# Mutating a minibinder against a Spirochaetales chorismate mutase

The target is chorismate mutase from a Spirochaetales bacterium.

Target sequence: MESRVVAIRGAIQIAEDSCTAIGEATGRLFHAICMANTLLEEEMISIMFSLTPDLKSMNPATALRRNYPSIMVPLFCTQEAVIEGMLPRTIRVIIHCYSTREEIKHIYLDGAATLRRDLENNYS

Starting binder sequence: MYKETLREKLKRLYELIEKNSDFDKLIKKVREEIEDNDAIRYILNVFKYNNGDKEKAIELVEKALEIVDEEDEEEIDEKIKELMEKYLQ

In silico complex, binder last:
Amino acid sequence: MESRVVAIRGAIQIAEDSCTAIGEATGRLFHAICMANTLLEEEMISIMFSLTPDLKSMNPATALRRNYPSIMVPLFCTQEAVIEGMLPRTIRVIIHCYSTREEIKHIYLDGAATLRRDLENNYS
Amino acid sequence: MYKETLREKLKRLYELIEKNSDFDKLIKKVREEIEDNDAIRYILNVFKYNNGDKEKAIELVEKALEIVDEEDEEEIDEKIKELMEKYLQ
């Protein structure tokens, strides 16, 4: 079975800028991605987060490492560009990994589900 | 043949979970001893992301074994996927 590099995207919108909200949302998003894609840590190359500028209370990479102290995957976090009409209070993630799967499932939770609808408009 | 092979993988996973409370040691043994499979991966993820809860993981292996015994080969993978998705909610 031939393995290839893929990128799995995810996003979650949260109600407030707090350490608790960011921590819980980061955990939910990461868990959902891993379960939907049957993804194991040793297949991951990198985990890259972004935050909209209105989220300042906690680094989601720190939150993930707190829950999984022995994680070896490189983690990174950046701030999103400020663009008119952007979805507020949003954590996004991209995970690069090796996979033999034909279909990859991208995960959009809570208010971020509107981002998936935009991507799927060609079904109508 | 597929059912028999999957049953053997699940029985071995059961034994490994019972013997190992440390996920890092468990995953190493699984990689060495059990051919990769989506059902195995789902159960490992449940174990890891439920703080190493052996009872939950063993419950899932037992339910997966019931599915293997009761369902036609064409239905097994989907039924196991449905089982595991309950733990995502």
């Amino acid at each position: 079975m031939e393995s290839r590099v893929v990128a799995i995207r995810g996003a979650i919108q949260i109600a407030e800028d707090s350490c608790t909200a960011i921590g819980e949302a980061t955990g939910r998003l990461f868990h959902a991605i891993c379960m939907a894609n049957t993804l194991l840590e040793e297949e991951m190359i990198s985990i890259m987060f972004s935050l909209t500028p209105d989220l300042k209370s906690m680094n989601p990479a720190t939150a993930l490492r707190r829950n999984y102290p022995s994680i070896m995957v490189p983690l990174f976090c950046t701030q999103e560009a400020v663009i008119e009409g952007m979805l507020p209070r949003t954590i996004r993630v991209i995970i690069h990994c090796y996979s033999t799967r034909e279909e990859i499932k991208h995960i959009y939770l809570d208010g971020a589900a509107t981002l998936r609808r935009d991507l799927e408009n060609n079904y109508s | 043949m597929y059912k028999e092979t999957l049953r053997e993988k699940l029985k071995r996973l059961y034994e490994l979970i019972e013997k190992n409370s440390d996920f890092d040691k468990l995953i190493k043994k699984v990689r060495e001893e059990i051919e990769d499979n989506d059902a195995i991966r789902y159960i490992l993820n449940v174990f890891k992301y439920n703080n190493g809860d052996k009872e939950k993981a063993i419950e899932l292996v037992e339910k997966a074994l019931e599915i293997v015994d009761e369902e036609d080969e064409e239905e097994i993978d989907e039924k196991i996927k449905e089982l595991m998705e309950k733990y995502l909610q």

Every structure here is predicted, and each effect is judged from the computed interface rather than from a measurement.

## Arg41 to Lys, Tyr49 to His, Lys81 to Tyr

This candidate changes the binder's Arg41 to Lys and Tyr49 to His in helix 3, and Lys81 to Tyr in helix 5. The modelled interaction gets weaker. Neither this candidate nor the starting design has a reliable placement on the target, so contacts cannot explain the drop. The starting design remains the template, the best design so far and the base for further mutations.

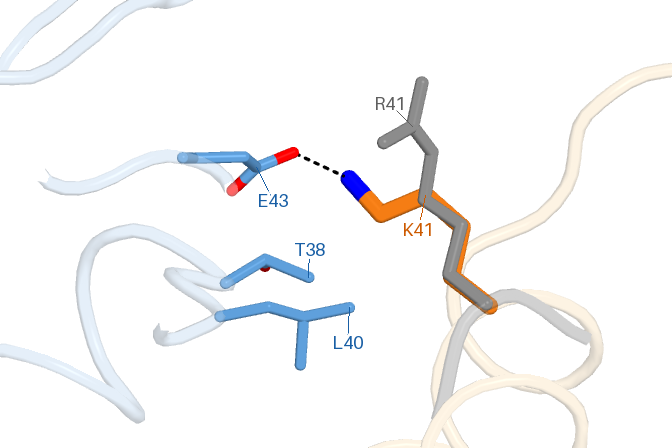
Binder Arg41 to Lys near target Thr38, Leu40 and Glu43, with the old binder overlaid on the new pose, the old side chain gray, the new one orange and target residues blue. The close-ups each come from a single predicted structure, whose polar contacts are dashed; the text goes by what most predictions agree on, which may be fewer bonds.

## Asn51 to Ser

Changing the binder's loop residue Asn51 to Ser leaves computed binding about level. One small polar side chain replaces another, and the binder's position is uncertain with either. The template is unchanged.

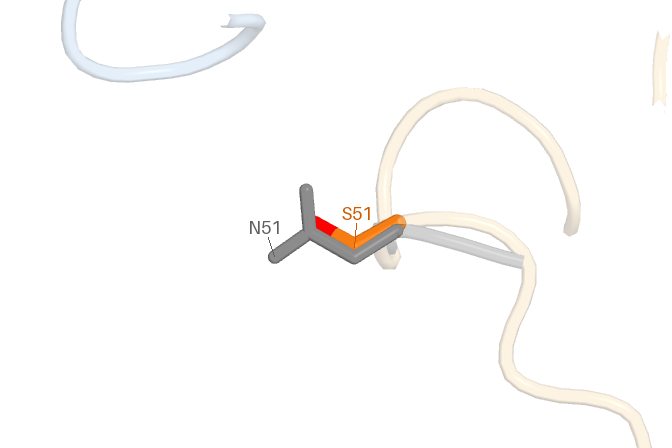
Binder Asn51 to Ser, with the old binder overlaid on the new pose and no target residue near enough to draw.

## Ile27 to His, Tyr42 to Ala, Val46 to Ala

With Ile27 to His in binder helix 2, plus Tyr42 to Ala and Val46 to Ala in helix 3, computed binding goes down. All three reduce hydrophobic surface, but without a dependable pose the loss cannot be traced to any of them. The candidate is dropped.

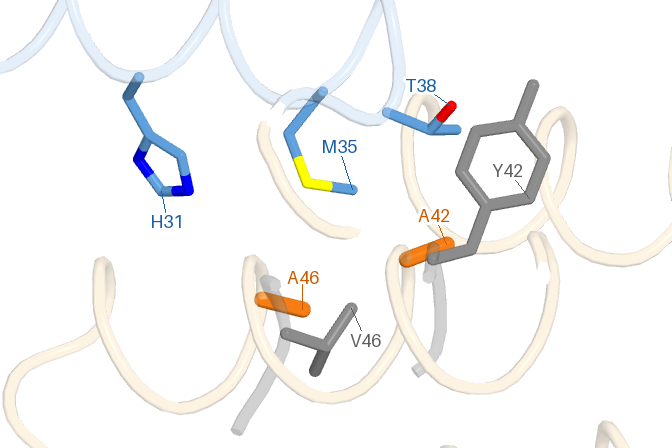
Binder Tyr42 to Ala and Val46 to Ala, with target His31, Met35 and Thr38.

## Arg41 to Lys, Lys81 to Leu, Tyr87 to Phe

The binder's Arg41 to Lys, now joined by Lys81 to Leu and Tyr87 to Phe in helix 5, gives a weaker modelled interaction. Lysine keeps arginine's charge but offers fewer hydrogen-bond donors. Whether that matters is unclear, because the mutations come together and the docking stays unresolved. None is kept.

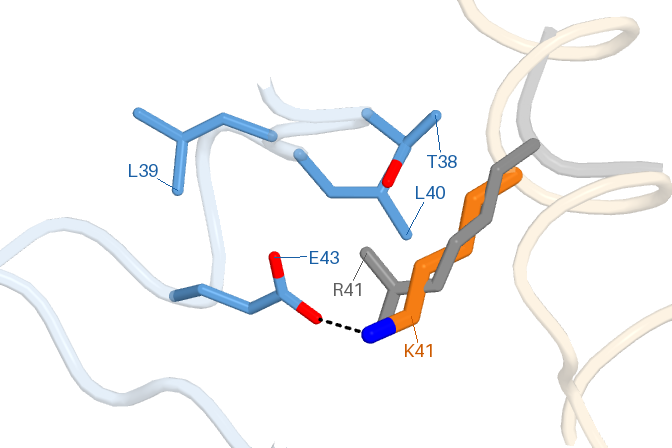
Binder Arg41 to Lys, with target Thr38, Leu39, Leu40 and Glu43.

## Ile27 to Arg, Arg31 to Tyr, Arg41 to Val

Here the binder takes Ile27 to Arg and Arg31 to Tyr in helix 2, along with Arg41 to Val. Computed binding goes down. Two positive charges disappear and another replaces a hydrophobic side chain, but there are no trustworthy contacts to show which change hurts. The template stands.

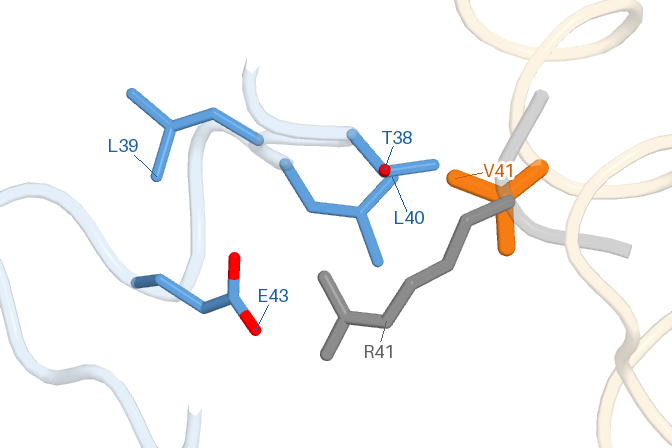
Binder Arg41 to Val, with target Thr38, Leu39, Leu40 and Glu43.

## Arg41 to Tyr, Tyr42 to Phe, Lys48 to Tyr

Arg41 to Tyr, Tyr42 to Phe and Lys48 to Tyr, all in binder helix 3, weaken the modelled interaction. The helix becomes more aromatic and less positive without settling into a defined position on the target. These mutations are discarded.

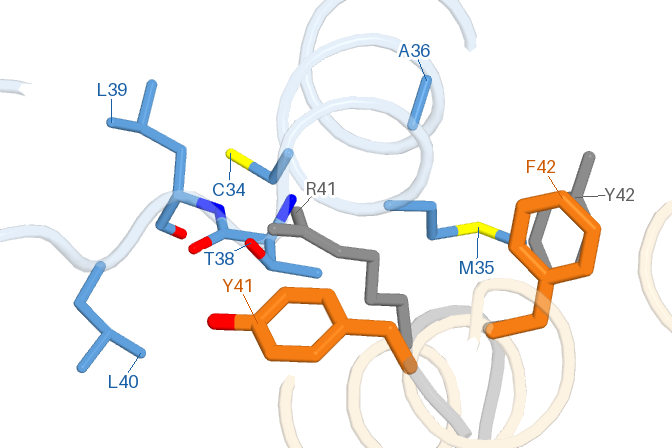
Binder Arg41 to Tyr and Tyr42 to Phe near target Cys34, Met35, Thr38 and Leu40, with the old binder overlaid on the new pose.

## Asp38 to Ala, Arg41 to Met, Asn45 to Arg

Combining Asp38 to Ala, Arg41 to Met and Asn45 to Arg in binder helix 3 sends computed binding down. The helix loses an acid, and a positive charge moves one turn along it. The pose is still too uncertain to interpret, and the template stays.

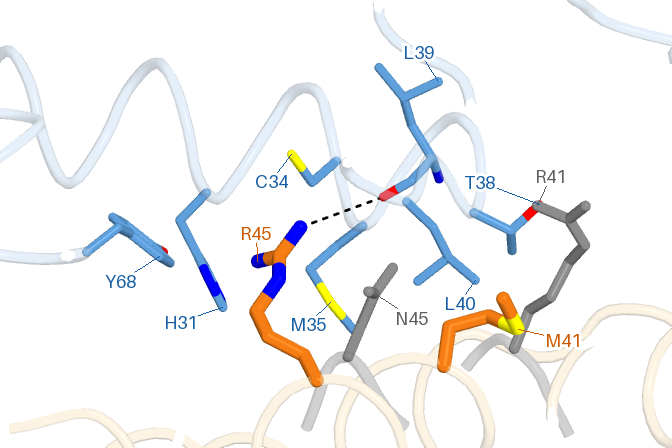
Binder Asn45 to Arg and Arg41 to Met, with target residues including Cys34, Met35, Thr38 and Leu39.

## Ile34 to Tyr

When the binder's Ile34 becomes Tyr, the modelled interaction gets weaker. This residue lies in the loop between helices 2 and 3, where a larger ring might disturb the binder's own packing, though no reliable contacts support that guess. Ile34 is retained.

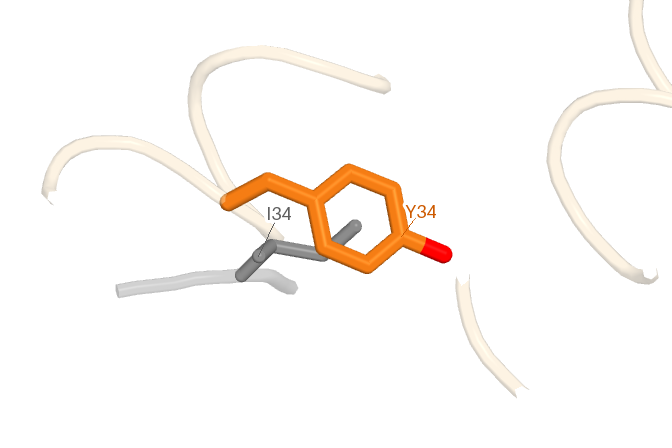
Binder Ile34 to Tyr, with no target residue near enough to draw.

## Arg41 to Tyr

On its own, binder Arg41 to Tyr lowers computed binding. Every candidate that replaces this arginine, whether with Lys, Val, Met or Tyr, has so far lost ground, and this one isolates the position. Arginine's charged, multi-donor head may be useful, although neither pose is firm enough to identify a partner. The mutation is set aside.

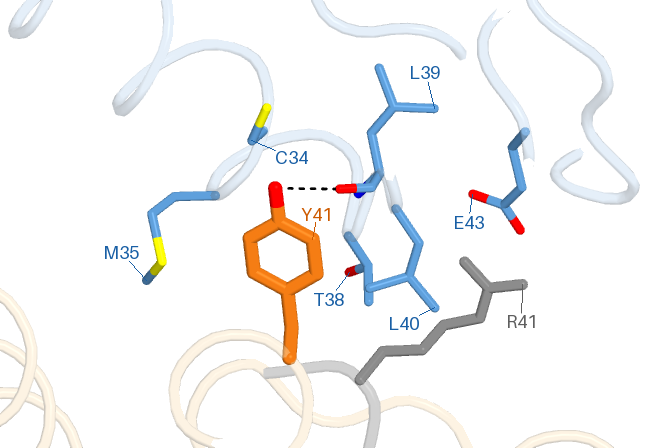
Binder Arg41 to Tyr, with target residues including Thr38, Leu39, Leu40 and Glu43.

## Arg41 to Gly, Tyr42 to Met, Leu88 to Thr

The next candidate carries Arg41 to Gly and Tyr42 to Met in binder helix 3, with Leu88 to Thr in helix 5. Its modelled interaction is weaker. Glycine removes the side chain and tends to destabilize helices, but the ill-defined pose leaves the cause open. The starting design is still the template.

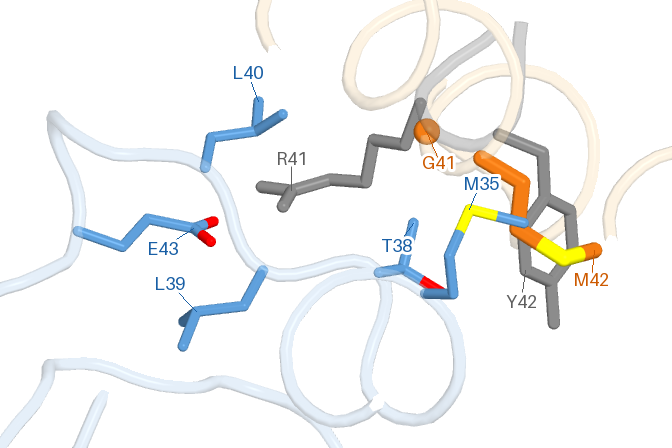
Binder Arg41 to Gly and Tyr42 to Met, with target Met35, Thr38, Leu39, Leu40 and Glu43.

## Asn45 to Ile

With Asn45 to Ile in binder helix 3, computed binding goes up sharply. The asparagine version has no well-defined placement, whereas Ile45 nestles against target Cys34 and Met35, on a helix, and Thr38 and Leu39, in the following loop.

This patch is largely nonpolar. Burying an amide or a charge there would cost hydrogen bonds to water, while isoleucine supplies a compact hydrocarbon surface. It probably anchors the binder, a reading that also fits the lack of gain in the candidate carrying Arg45. This candidate becomes the template.

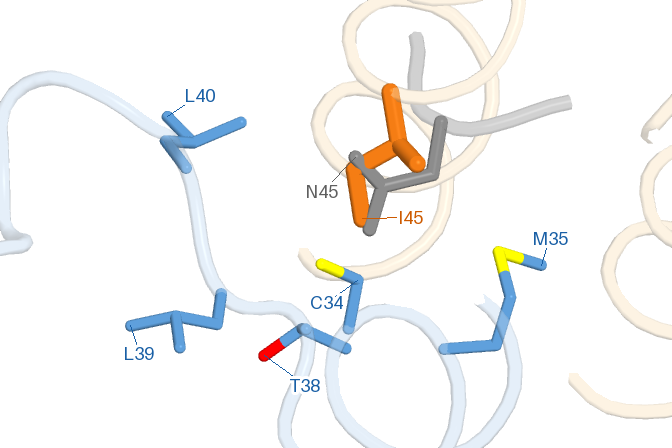
Binder Asn45 to Ile, with target Cys34, Met35, Thr38, Leu39 and Leu40.

## Ile34 to Tyr, Tyr87 to Phe, Gln89 to Asn

Adding Ile34 to Tyr, Tyr87 to Phe and the C-terminal Gln89 to Asn to the binder makes the modelled interaction much weaker. Binder positions 34 and 87 have no persistent target contact before or after, and position 89 loses only a faint touch with target His31.

That hardly explains so large a fall. An effect on the binder's own fold is possible, and Ile34 to Tyr is a suspect given its earlier result alone. The template keeps all three residues.

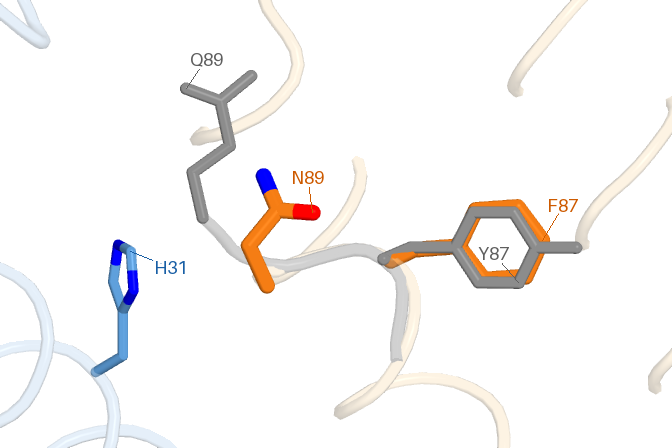
Binder Gln89 to Asn and Tyr87 to Phe, with target His31.

## Gln89 to Asn

Binder Gln89 to Asn, taken alone, leaves computed binding essentially unchanged. The shorter amide again loses the grazing contact with target His31, which therefore seems dispensable. The previous drop more likely involves Tyr34, Phe87 or the combination. The template keeps Gln89.

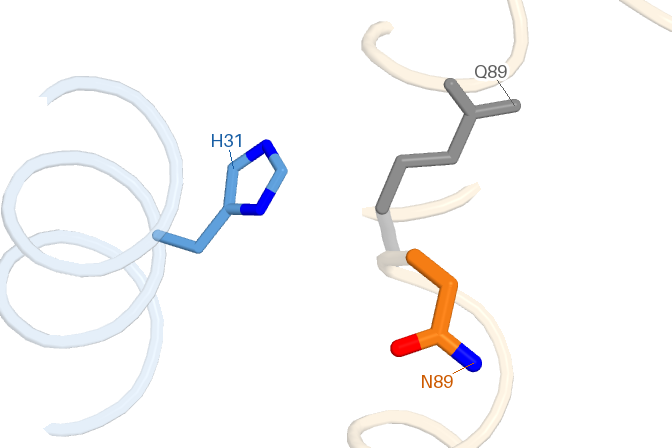
Binder Gln89 to Asn, with target His31.

## Gln89 to Met

Switching the binder's Gln89 to Met makes no clear difference to the modelled interaction. Methionine brushes target Tyr68 as well as His31, but both contacts are marginal. This terminal position probably buries too little surface for its polarity to matter. The mutation is not carried forward.

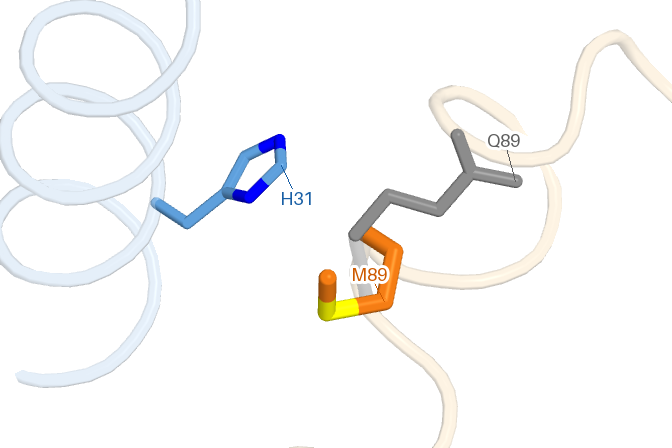
Binder Gln89 to Met, with target His31.

## Lys81 to Leu, Lys86 to Asn, Tyr87 to Phe

Three mutations in binder helix 5, Lys81 to Leu, Lys86 to Asn and Tyr87 to Phe, bring computed binding down steeply. Lys81 rests against target Met35 in the template, but Leu81 holds no lasting contact. Positions 86 and 87 stay off the target. Binder Glu85 also loses Met35, and Ile45 loses target Leu39.

These wider losses suggest that the binder shifts, loosening the cover around Met35. Phe87 appears in other weakened candidates too, but never alone, so no single mutation can be blamed. The template is kept.

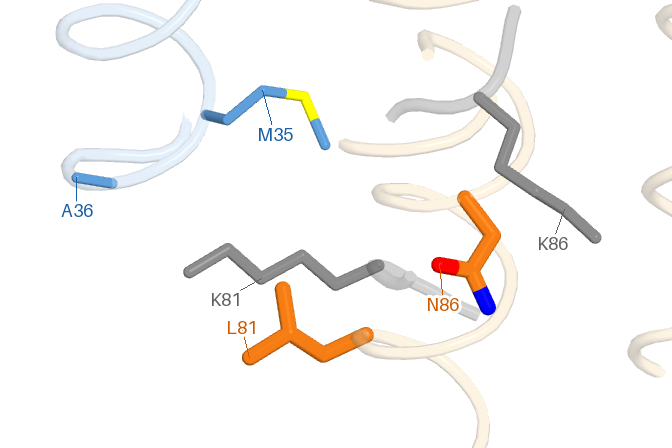
Binder Lys81 to Leu and Lys86 to Asn, with target Met35 and Ala36.

## Asp38 to Phe, Ile45 to His, Lys48 to Arg

Under Asp38 to Phe, Ile45 to His and Lys48 to Arg in binder helix 3, the modelled interaction gets far weaker. Phe38 still lies against target Thr38 but cannot make the aspartate's salt bridge with target Arg101. His45 keeps target Cys34 and gains packing and a hydrogen bond with His31, while giving up Met35, Thr38 and Leu39.

Arg48 preserves the lysine's salt bridge with target Glu41 and hydrogen-bonds to the backbone of target Ser70, against which it also rests. Elsewhere, binder Tyr49 picks up target His31 and binder Lys81 loses Met35. The broken charge pair and the reduced nonpolar packing plausibly outweigh the new contacts, though their shares cannot be separated. The candidate is rejected.

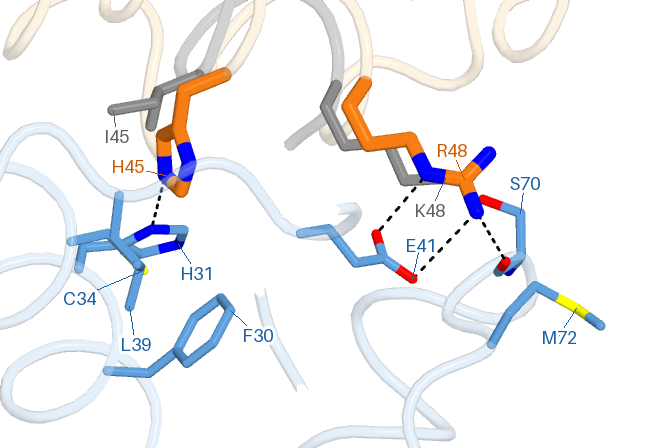
Binder Ile45 to His and Lys48 to Arg, with target residues including His31, Cys34, Leu39, Glu41 and Ser70.

## Thr5 to Lys, Val46 to Ala, Asn51 to Ser

Under Thr5 to Lys in binder helix 1, Val46 to Ala in helix 3 and Asn51 to Ser in the next loop, the modelled interaction gets stronger. Positions 5 and 46 make no consistent target contact in either form. Ser51 gives up the asparagine's glancing contacts with target Asn67, Tyr68 and Pro69, while binder Tyr49 gains a backbone hydrogen bond with Tyr68.

The benefit looks indirect, perhaps because smaller neighbours let Tyr49 settle. No one mutation earns the credit: on the starting design, Ser51 alone is neutral and Ala46 belongs to a weaker candidate. All three pass into the new template.

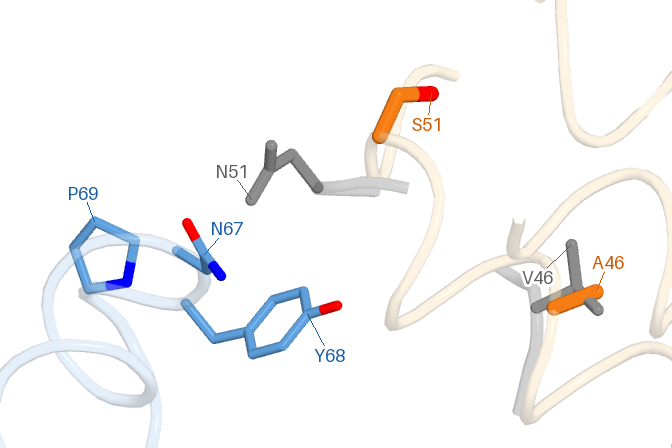
Binder Asn51 to Ser and Val46 to Ala, with target Asn67, Tyr68 and Pro69.

## Ile27 to Val

After Ile27 to Val in binder helix 2, computed binding holds steady. Isoleucine only skims target Leu40 and Glu42, and the shorter valine skims Glu42 alone. The lost contact seems too peripheral to count, and the template keeps Ile27.

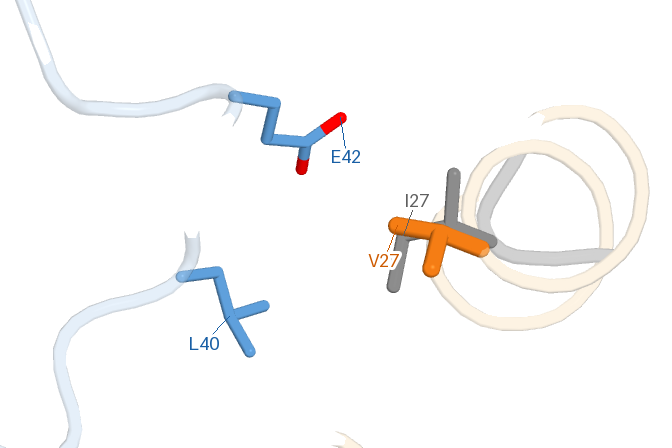
Binder Ile27 to Val, with target Leu40 and Glu42.

## What the target wants from a binder

The best design carries Thr5 to Lys, Asn45 to Ile, Val46 to Ala and Asn51 to Ser. Its predicted binding is far stronger than that of the start, and its interface is confidently modelled.

Final binder sequence: MYKEKLREKLKRLYELIEKNSDFDKLIKKVREEIEDNDAIRYILIAFKYNSGDKEKAIELVEKALEIVDEEDEEEIDEKIKELMEKYLQ

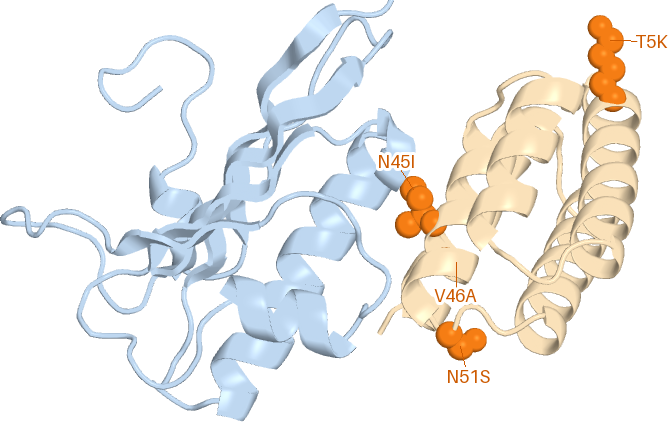
The final complex, with the target pale blue, the binder pale orange and the side chains that differ from the start as orange spheres.

Above all, the predictions favor a compact hydrophobic residue at binder position 45, where isoleucine meets target Cys34, Met35, Thr38 and Leu39. Binder Tyr42 extends this core over Met35 and Thr38. Helix 5 covers Met35 with Lys81, Glu85 and Leu88, and Leu88 also leans on target His31 and shares a backbone hydrogen bond with it. Binder position 49 suits an aromatic with a polar tip: tyrosine lies against target Phe30 and Tyr68 and hydrogen-bonds to Glu41 and, through backbone, to Tyr68.

Around this core, the modelled interface favors complementary charges. Binder Arg31 pairs with target Glu42 and Glu43. Binder Arg41 pairs with Glu43, hydrogen-bonds to the target's Thr38 backbone and lies along Thr38 and Leu40. Binder Lys48 reaches target Glu41 and Ser70, and binder Asp38 pairs with target Arg101. Most of these preferences rest on contacts and grouped mutations rather than isolated tests.

The predictions argue against polar or charged residues at binder position 45, replacing Arg41, removing the acid at 38 and putting tyrosine at 34. Changes in helix 5 call for caution, even where they miss the target. Binder position 89 tolerates Asn or Met and position 27 tolerates Val, but these offer no computed gain.